# Editing a minibinder against a PilZ domain-containing protein from Spirochaetota

Target sequence: MWRISVLNKRSDNRRKQTRFSVDVDGFYYYGGKWVKCKIYDLNLDGAGLRLNQFFVKDDIIKLKFGIDDELNSIDSVVVNVNGPRIGVHFVNVDEFDVDFLRRVINSLSKRFKI

Starting binder: MGEARREFEEALRRKMRRARTMEQAEEVARYAFGFLDGSTYLFSPEDYRRARELVDALYRRALRELQ

Modelled complex:
Amino acid sequence: MWRISVLNKRSDNRRKQTRFSVDVDGFYYYGGKWVKCKIYDLNLDGAGLRLNQFFVKDDIIKLKFGIDDELNSIDSVVVNVNGPRIGVHFVNVDEFDVDFLRRVINSLSKRFKI
Amino acid sequence: MGEARREFEEALRRKMRRARTMEQAEEVARYAFGFLDGSTYLFSPEDYRRARELVDALYRRALRELQ
Repeated sequence: MWRISVLNKRSDNRRKQTRFSVDVDGFYYYGGKWVKCKIYDLNLDGAGLRLNQFFVKDDIIKLKFGIDDELNSIDSVVVNVNGPRIGVHFVNVDEFDVDFLRRVINSLSKRFKI
Repeated sequence: MGEARREFEEALRRKMRRARTMEQAEEVARYAFGFLDGSTYLFSPEDYRRARELVDALYRRALRELQ
């Protein structure tokens, strides 16, 4: 079960303002397999992740996530690191990826507007 | 078994070997310490101690080799 909540962003006017606080299971590709992780926020440009593996800036992470039974992968690059929490930007984004991201974000937003 | 420690240490060695400057080596060490301190539930107390010692040792070695 995941939950979206409205969080007081820490002076987040210093950052992008369109990210949603989420608690969604996702996966990253590591060692030839998909390893579970948590996605703690998300927008069209990137995500915040909590991983059980050590990463640094500029590492490439292939992610897989979605809603219900629709899981899709997207490539990302690590842009900030704070302990086990990392921020990534999506890369190699095509029209399918954009449509997928919009559908995921829209679905999450509807659950909390109801 | 210490699976989390082994995985962390493998990643740490790989990333520290790729550091080309003292600034990069410091960044790897700083992120590694941050990961350990935010992920203590993944490690036994002994594994946590060993992992921290390895970060310090590899960072000091990298500084000697880069300076």

All structures and binding effects here are computed estimates that only experiments could confirm.

## L42Y

What does a tyrosine do in place of L42, in the binder's second helix?

L42Y is predicted to be deleterious. Neither the mutant nor the starting design has a reliable binding pose, so contacts cannot explain why. The starting design remains the parent, the best design so far.

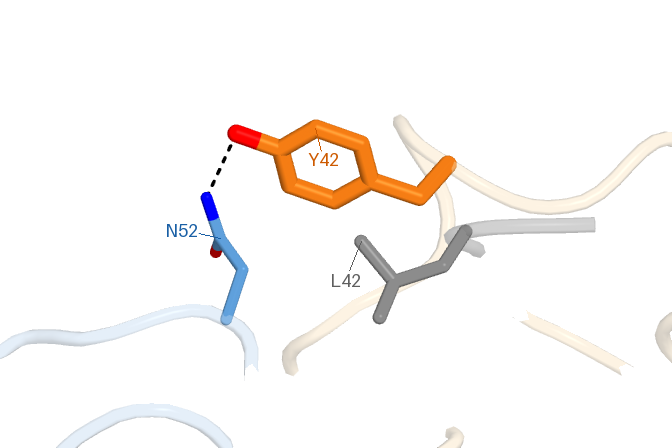
L42Y near target N52, with the old side chain in gray, the new one in orange and the target in blue. Only one of the repeated predictions is pictured each time, with dashes for its possible hydrogen bonds; the description keeps to bonds found in a majority of the models.

## V55I

Does an extra carbon at binder position 55, in the third helix, matter?

V55I is predicted to be neutral and is not kept. Isoleucine preserves valine's branched, hydrophobic character, and the binder still has no dependable placement on the target.

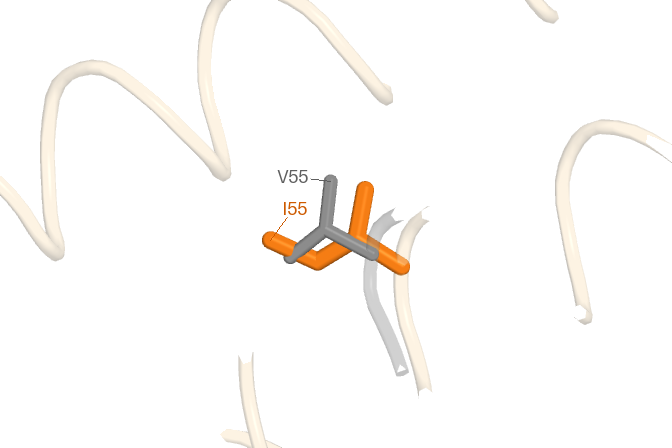
V55I, with no target residue close enough to be drawn.

## F8M/Y31F

What follows from putting methionine in the binder's first helix and removing a hydroxyl from its second?

The pair is predicted to be deleterious, so the parent stands. With the pose still uncertain, there are no contacts to interpret, and neither edit can be blamed individually.

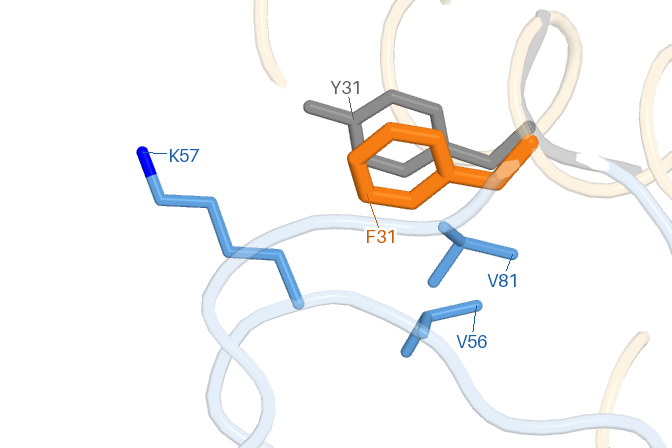
Y31F near target V56, K57 and V81, with the old binder laid onto the new pose.

## K15Y

How does the binder respond when a first-helix lysine becomes tyrosine?

K15Y is predicted to be beneficial, and the mutant becomes the parent. A credible pose now appears, with Y15 lying against target F54, F55 and V56 and both touching and hydrogen-bonding to target D59. Tyrosine probably suits this spot because its ring covers hydrophobic surface while its hydroxyl can reach the neighboring acid. Lysine could pair with the acid but offers no broad, flat face.

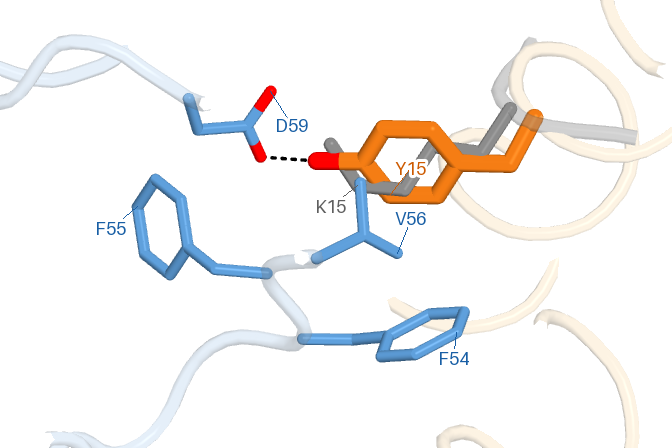
K15Y with target F54, F55, V56 and D59.

## R18M

What if the nearby binder arginine gives way to an uncharged methionine?

The edit is predicted to be neutral. R18, in the first helix, only grazes target D59, and M18 makes no lasting contact. Opposite charges that meet so loosely apparently contribute little. The parent keeps R18.

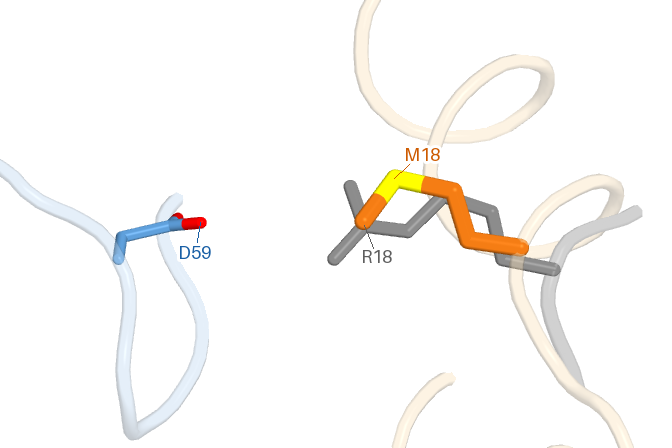
R18M near target D59.

## A11S

What does a hydroxyl do at position 11 of the binder's first helix?

A neutral effect is predicted for A11S, which is not carried forward. Alanine brushes target Y30, Q53 and F54, while serine hydrogen-bonds to Y30 and Q53. The new bonds may merely repay the cost of taking these polar groups away from water.

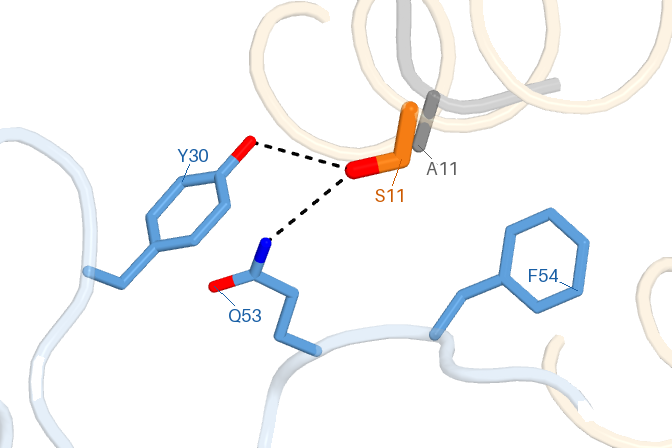
A11S with target Y30, Q53 and F54.

## E7A

How does trimming a first-helix glutamate to alanine affect the binder?

This edit is predicted to be beneficial and joins K15Y in the parent. Both residues make only glancing contact with target Q53, so the contacts do not explain the gain. Shedding a charge at the rim of the interface is one possible reason.

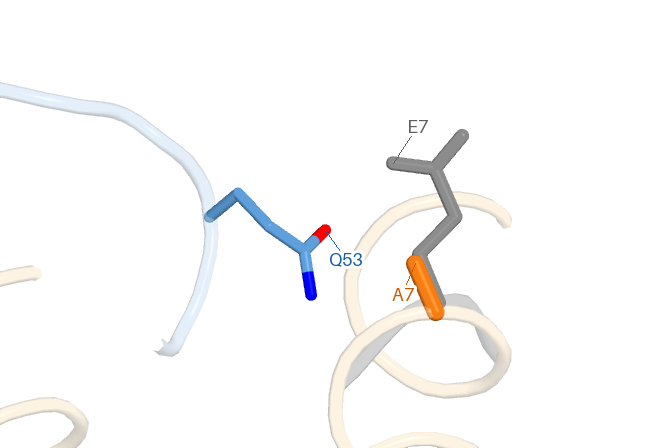
E7A beside target Q53.

## Y15K/G38D

What happens when binder position 15 returns to lysine and a second-helix glycine becomes aspartate?

The mutant is predicted to be strongly deleterious and is discarded. In the parent, Y15 spans target F54, F55, V56 and D59, and the backbone of G38 hydrogen-bonds to target R50. The mutant has no reliable pose. Losing tyrosine undoes an earlier gain and could be enough, so the effect of aspartate remains unknown.

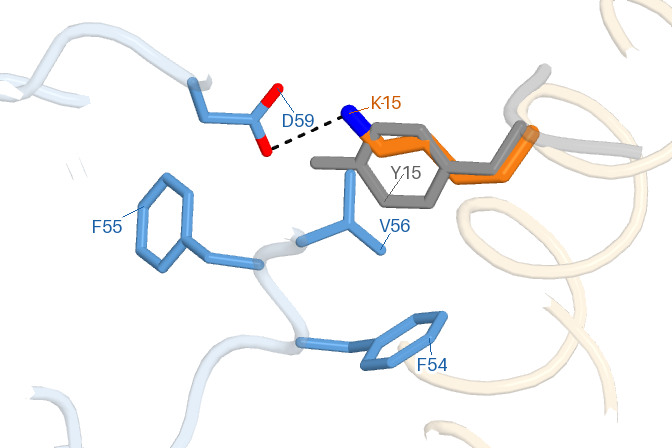
Y15K with target F54, F55, V56 and D59.

## Y31L

How does leucine compare with tyrosine at position 31 of the binder's second helix?

Y31L is predicted to be beneficial, giving a new parent. Both side chains rest on target F54, V56 and V81, but the mutant adds a hydrogen bond from binder Y15 to the backbone of target F54. Leucine may fit this hydrophobic patch more snugly than a long, polar-tipped ring, letting the neighboring helix settle.

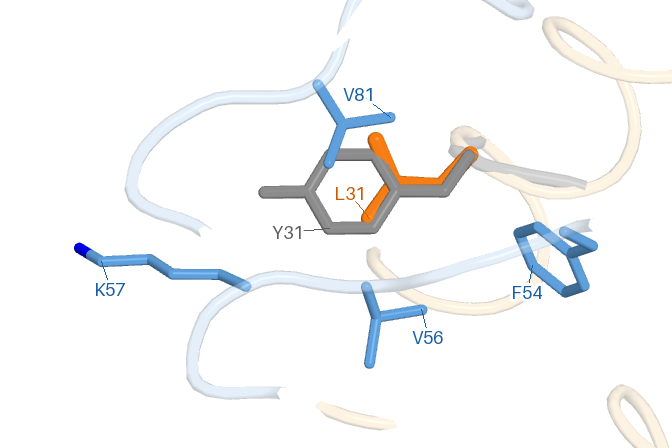
Y31L with target F54, V56, K57 and V81.

## L31F/A32V

What comes of enlarging two adjacent residues in the binder's second helix?

The prediction is strongly deleterious, and neither edit is kept. The parent's L31 contacts target F54, V56 and V81, and its A32 sits against F54, whereas the mutant cannot be placed with confidence. Crowding around F54 is plausible, though either edit or both could be responsible.

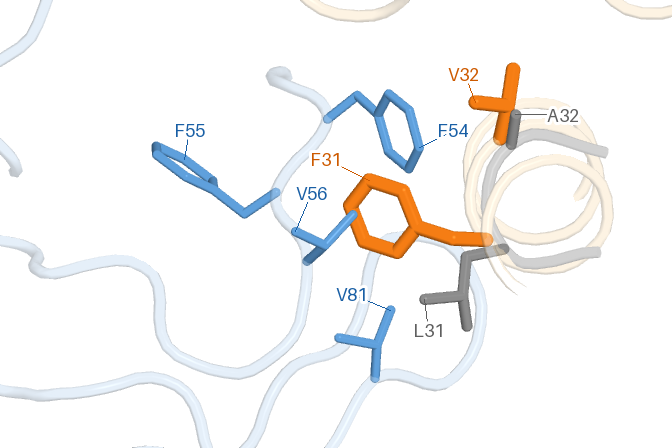
L31F/A32V laid onto the parent's pose, with target F54, F55, V56 and V81.

## L31V

What about a smaller hydrophobic residue at binder position 31?

Valine is predicted to be deleterious, so leucine stays. V31 still touches target F54 and V81 but no longer reaches V56. The hydrogen bonds from binder Y15 to the target F54 backbone and from the binder G38 backbone to target R50 also disappear. Valine seems too short to fill the patch, and the consequences spread along the interface.

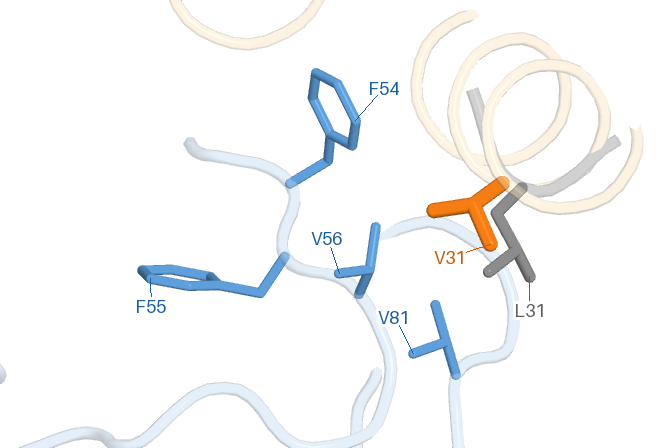
L31V with target F54, F55, V56 and V81.

## A32L

What does leucine do in place of the binder's A32?

A32L is predicted to be strongly deleterious, leaving the parent unchanged. Like alanine, leucine contacts target F54, but binder F8 and L12 lose their hold on that ring, and binder L31 loses target V56. The larger side chain probably acts as a wedge, keeping its own contact at its neighbors' expense.

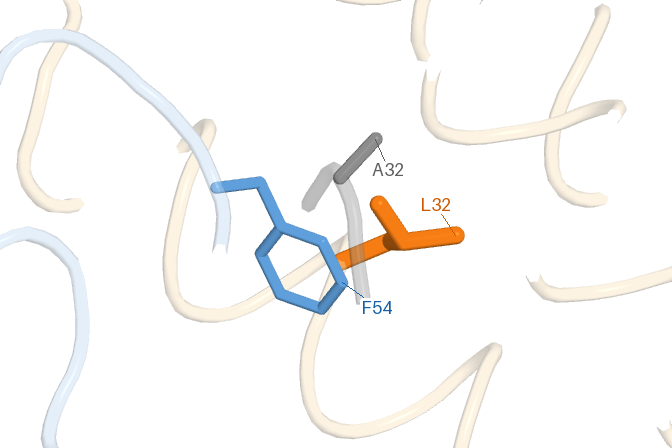
A32L against target F54.

## A7S

Does serine differ from alanine at binder position 7?

The exchange is predicted to be neutral, and A7 stays. In the current parent, alanine already hydrogen-bonds to target Q53 through its backbone. Serine also bonds to Q53, so its hydroxyl seems to add little. Both residues are small and uncharged, unlike the original glutamate.

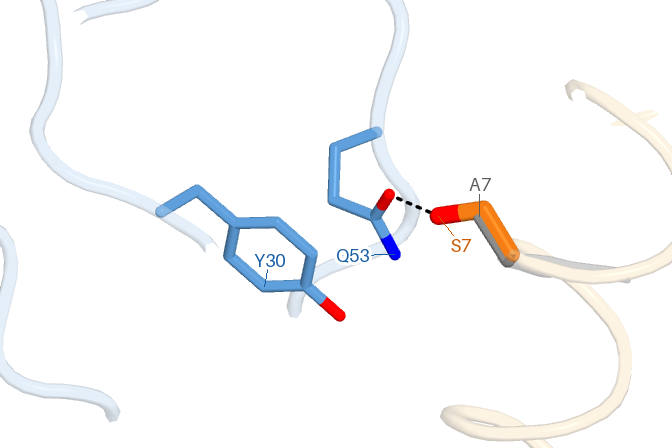
A7S with target Y30 and Q53.

## Y15K/G38Y

How does the binder fare with lysine at position 15 and tyrosine at 38?

Together the edits are predicted to be strongly deleterious, and both are dropped. No trustworthy pose remains to support the parent's contacts, from Y15 to target F54, F55, V56 and D59 and from the G38 backbone to target R50. A tyrosine elsewhere does not compensate here. Since both edits of G38 come with Y15K, neither shows that glycine is required.

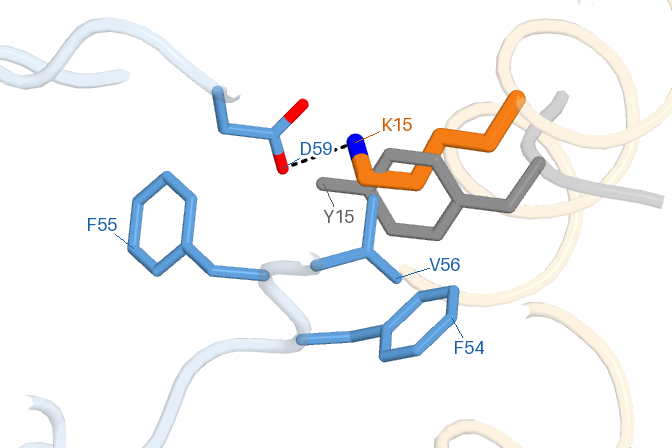
Y15K beside target F54, F55, V56 and D59.

## L12Y/G34Q

What results from a tyrosine in the binder's first helix combined with a glutamine in its second?

This combination is predicted to be beneficial and becomes the parent. Y12 lies against target F54, as leucine does. Whereas G34 only skims target G83 and P84, Q34 nestles against N82 and G83 and hydrogen-bonds to N82 and the G83 backbone. Binder Y41 loses a hydrogen bond to target N52. Glutamine's reach and amide group look well suited to this polar edge, but the credit cannot be divided between the edits.

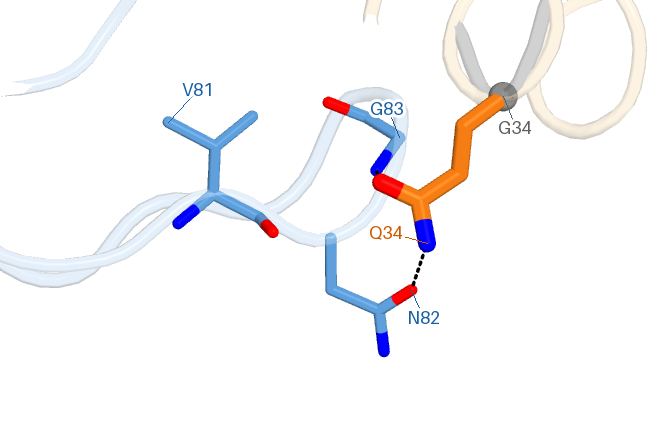
G34Q with target V81, N82 and G83, with the old binder laid onto the new pose.

## L31V alongside Y12 and Q34

How does valine at binder position 31 behave in this new setting?

Here L31V is predicted to be strongly deleterious, and it is again rejected. Valine keeps target F54 and V81 and misses V56, as before. Binder Q34 also loses its packing against target N82 and its hydrogen bonds to N82 and the G83 backbone. This suggests that the polar contacts depend on leucine seating the helix.

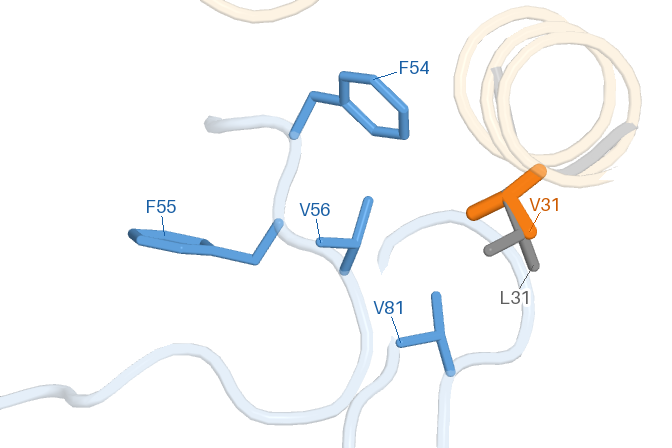
L31V in the binder carrying Y12 and Q34, with target F54, F55, V56 and V81.

## G2S

Does serine in the binder's N-terminal loop make a difference?

G2S is predicted to be neutral and is left out. Neither residue has a stable contact with the target. The hydrogen bond between binder Y41 and target N52 returns without an overall gain, suggesting that it matters little.

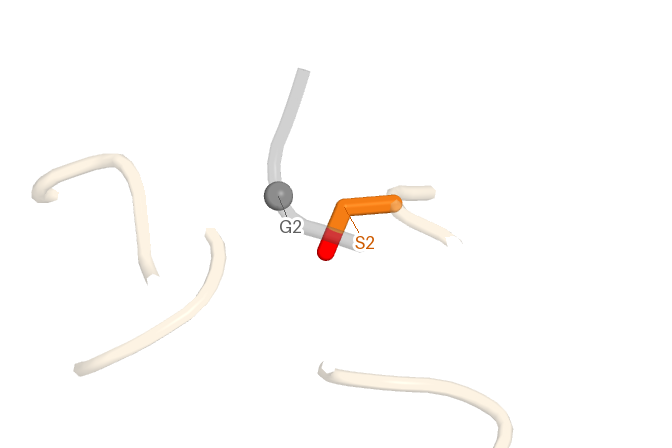
G2S, with no target residue near enough to be shown.

## L42T

What changes when binder position 42 takes a small polar residue?

Threonine is predicted to be deleterious, so the parent retains L42. Leucine's packing against target N52 gives way to a hydrogen bond, and binder Y41 loses both its packing and its hydrogen bond with target R50. The new bond apparently cannot repay those losses. With tyrosine also unfavorable in the starting design, leucine's intermediate size and nonpolar shape may be what suits this position.

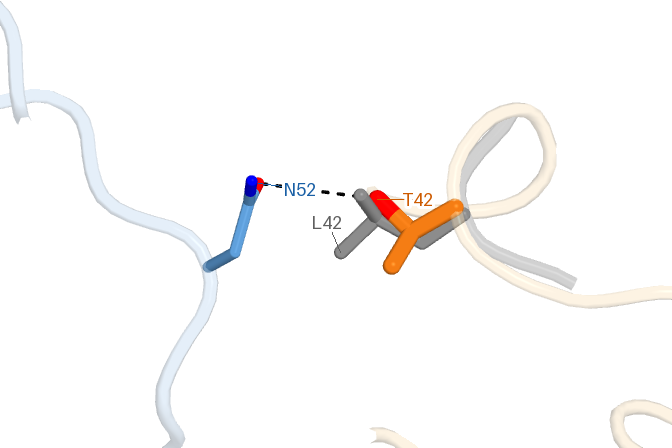
L42T beside target N52.

## The resulting design

The best design carries E7A/L12Y/K15Y/Y31L/G34Q. It is predicted to be far better than the start, with a confidently modelled interface.

Final binder: MGEARRAFEEAYRRYMRRARTMEQAEEVARLAFQFLDGSTYLFSPEDYRRARELVDALYRRALRELQ

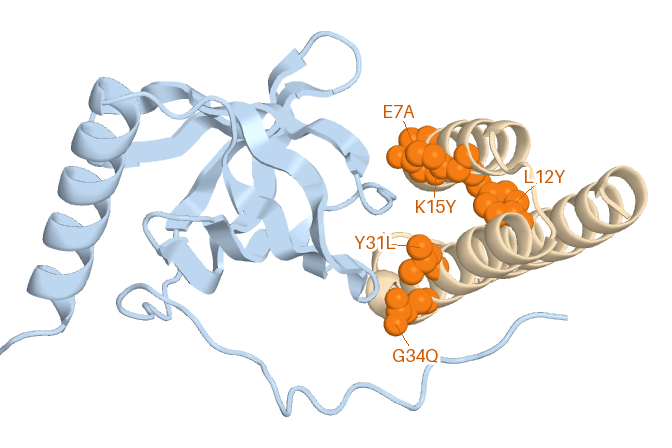
The whole complex, with the target in pale blue, the binder in pale orange and side chains that differ from the start as orange spheres.

## What this target wants from a binder

The predictions favor a close hydrophobic fit around F54, in a target loop, contacted by binder F8, Y12, Y15, L31, A32 and F35. Position 15 favors tyrosine, which combines ring packing with a hydrogen bond to target D59. Position 31 favors leucine, which reaches target V56 and V81 without an aromatic ring's bulk, and position 32 favors a small alanine.

Around this center, binder F35 also covers target N52, Q53, G83 and P84. Q34, favored together with Y12, supplies an amide for target N82 and G83. Y41 and the G38 backbone engage target R50, while L42 rests on target N52. At position 7, the predictions prefer a small, uncharged residue to glutamate.

They disfavor lysine at 15, shortening at 31, bulk at 32, and tyrosine or threonine at 42. An added hydrogen bond brings no predicted gain at position 11, and at 42 it does not make up for lost packing.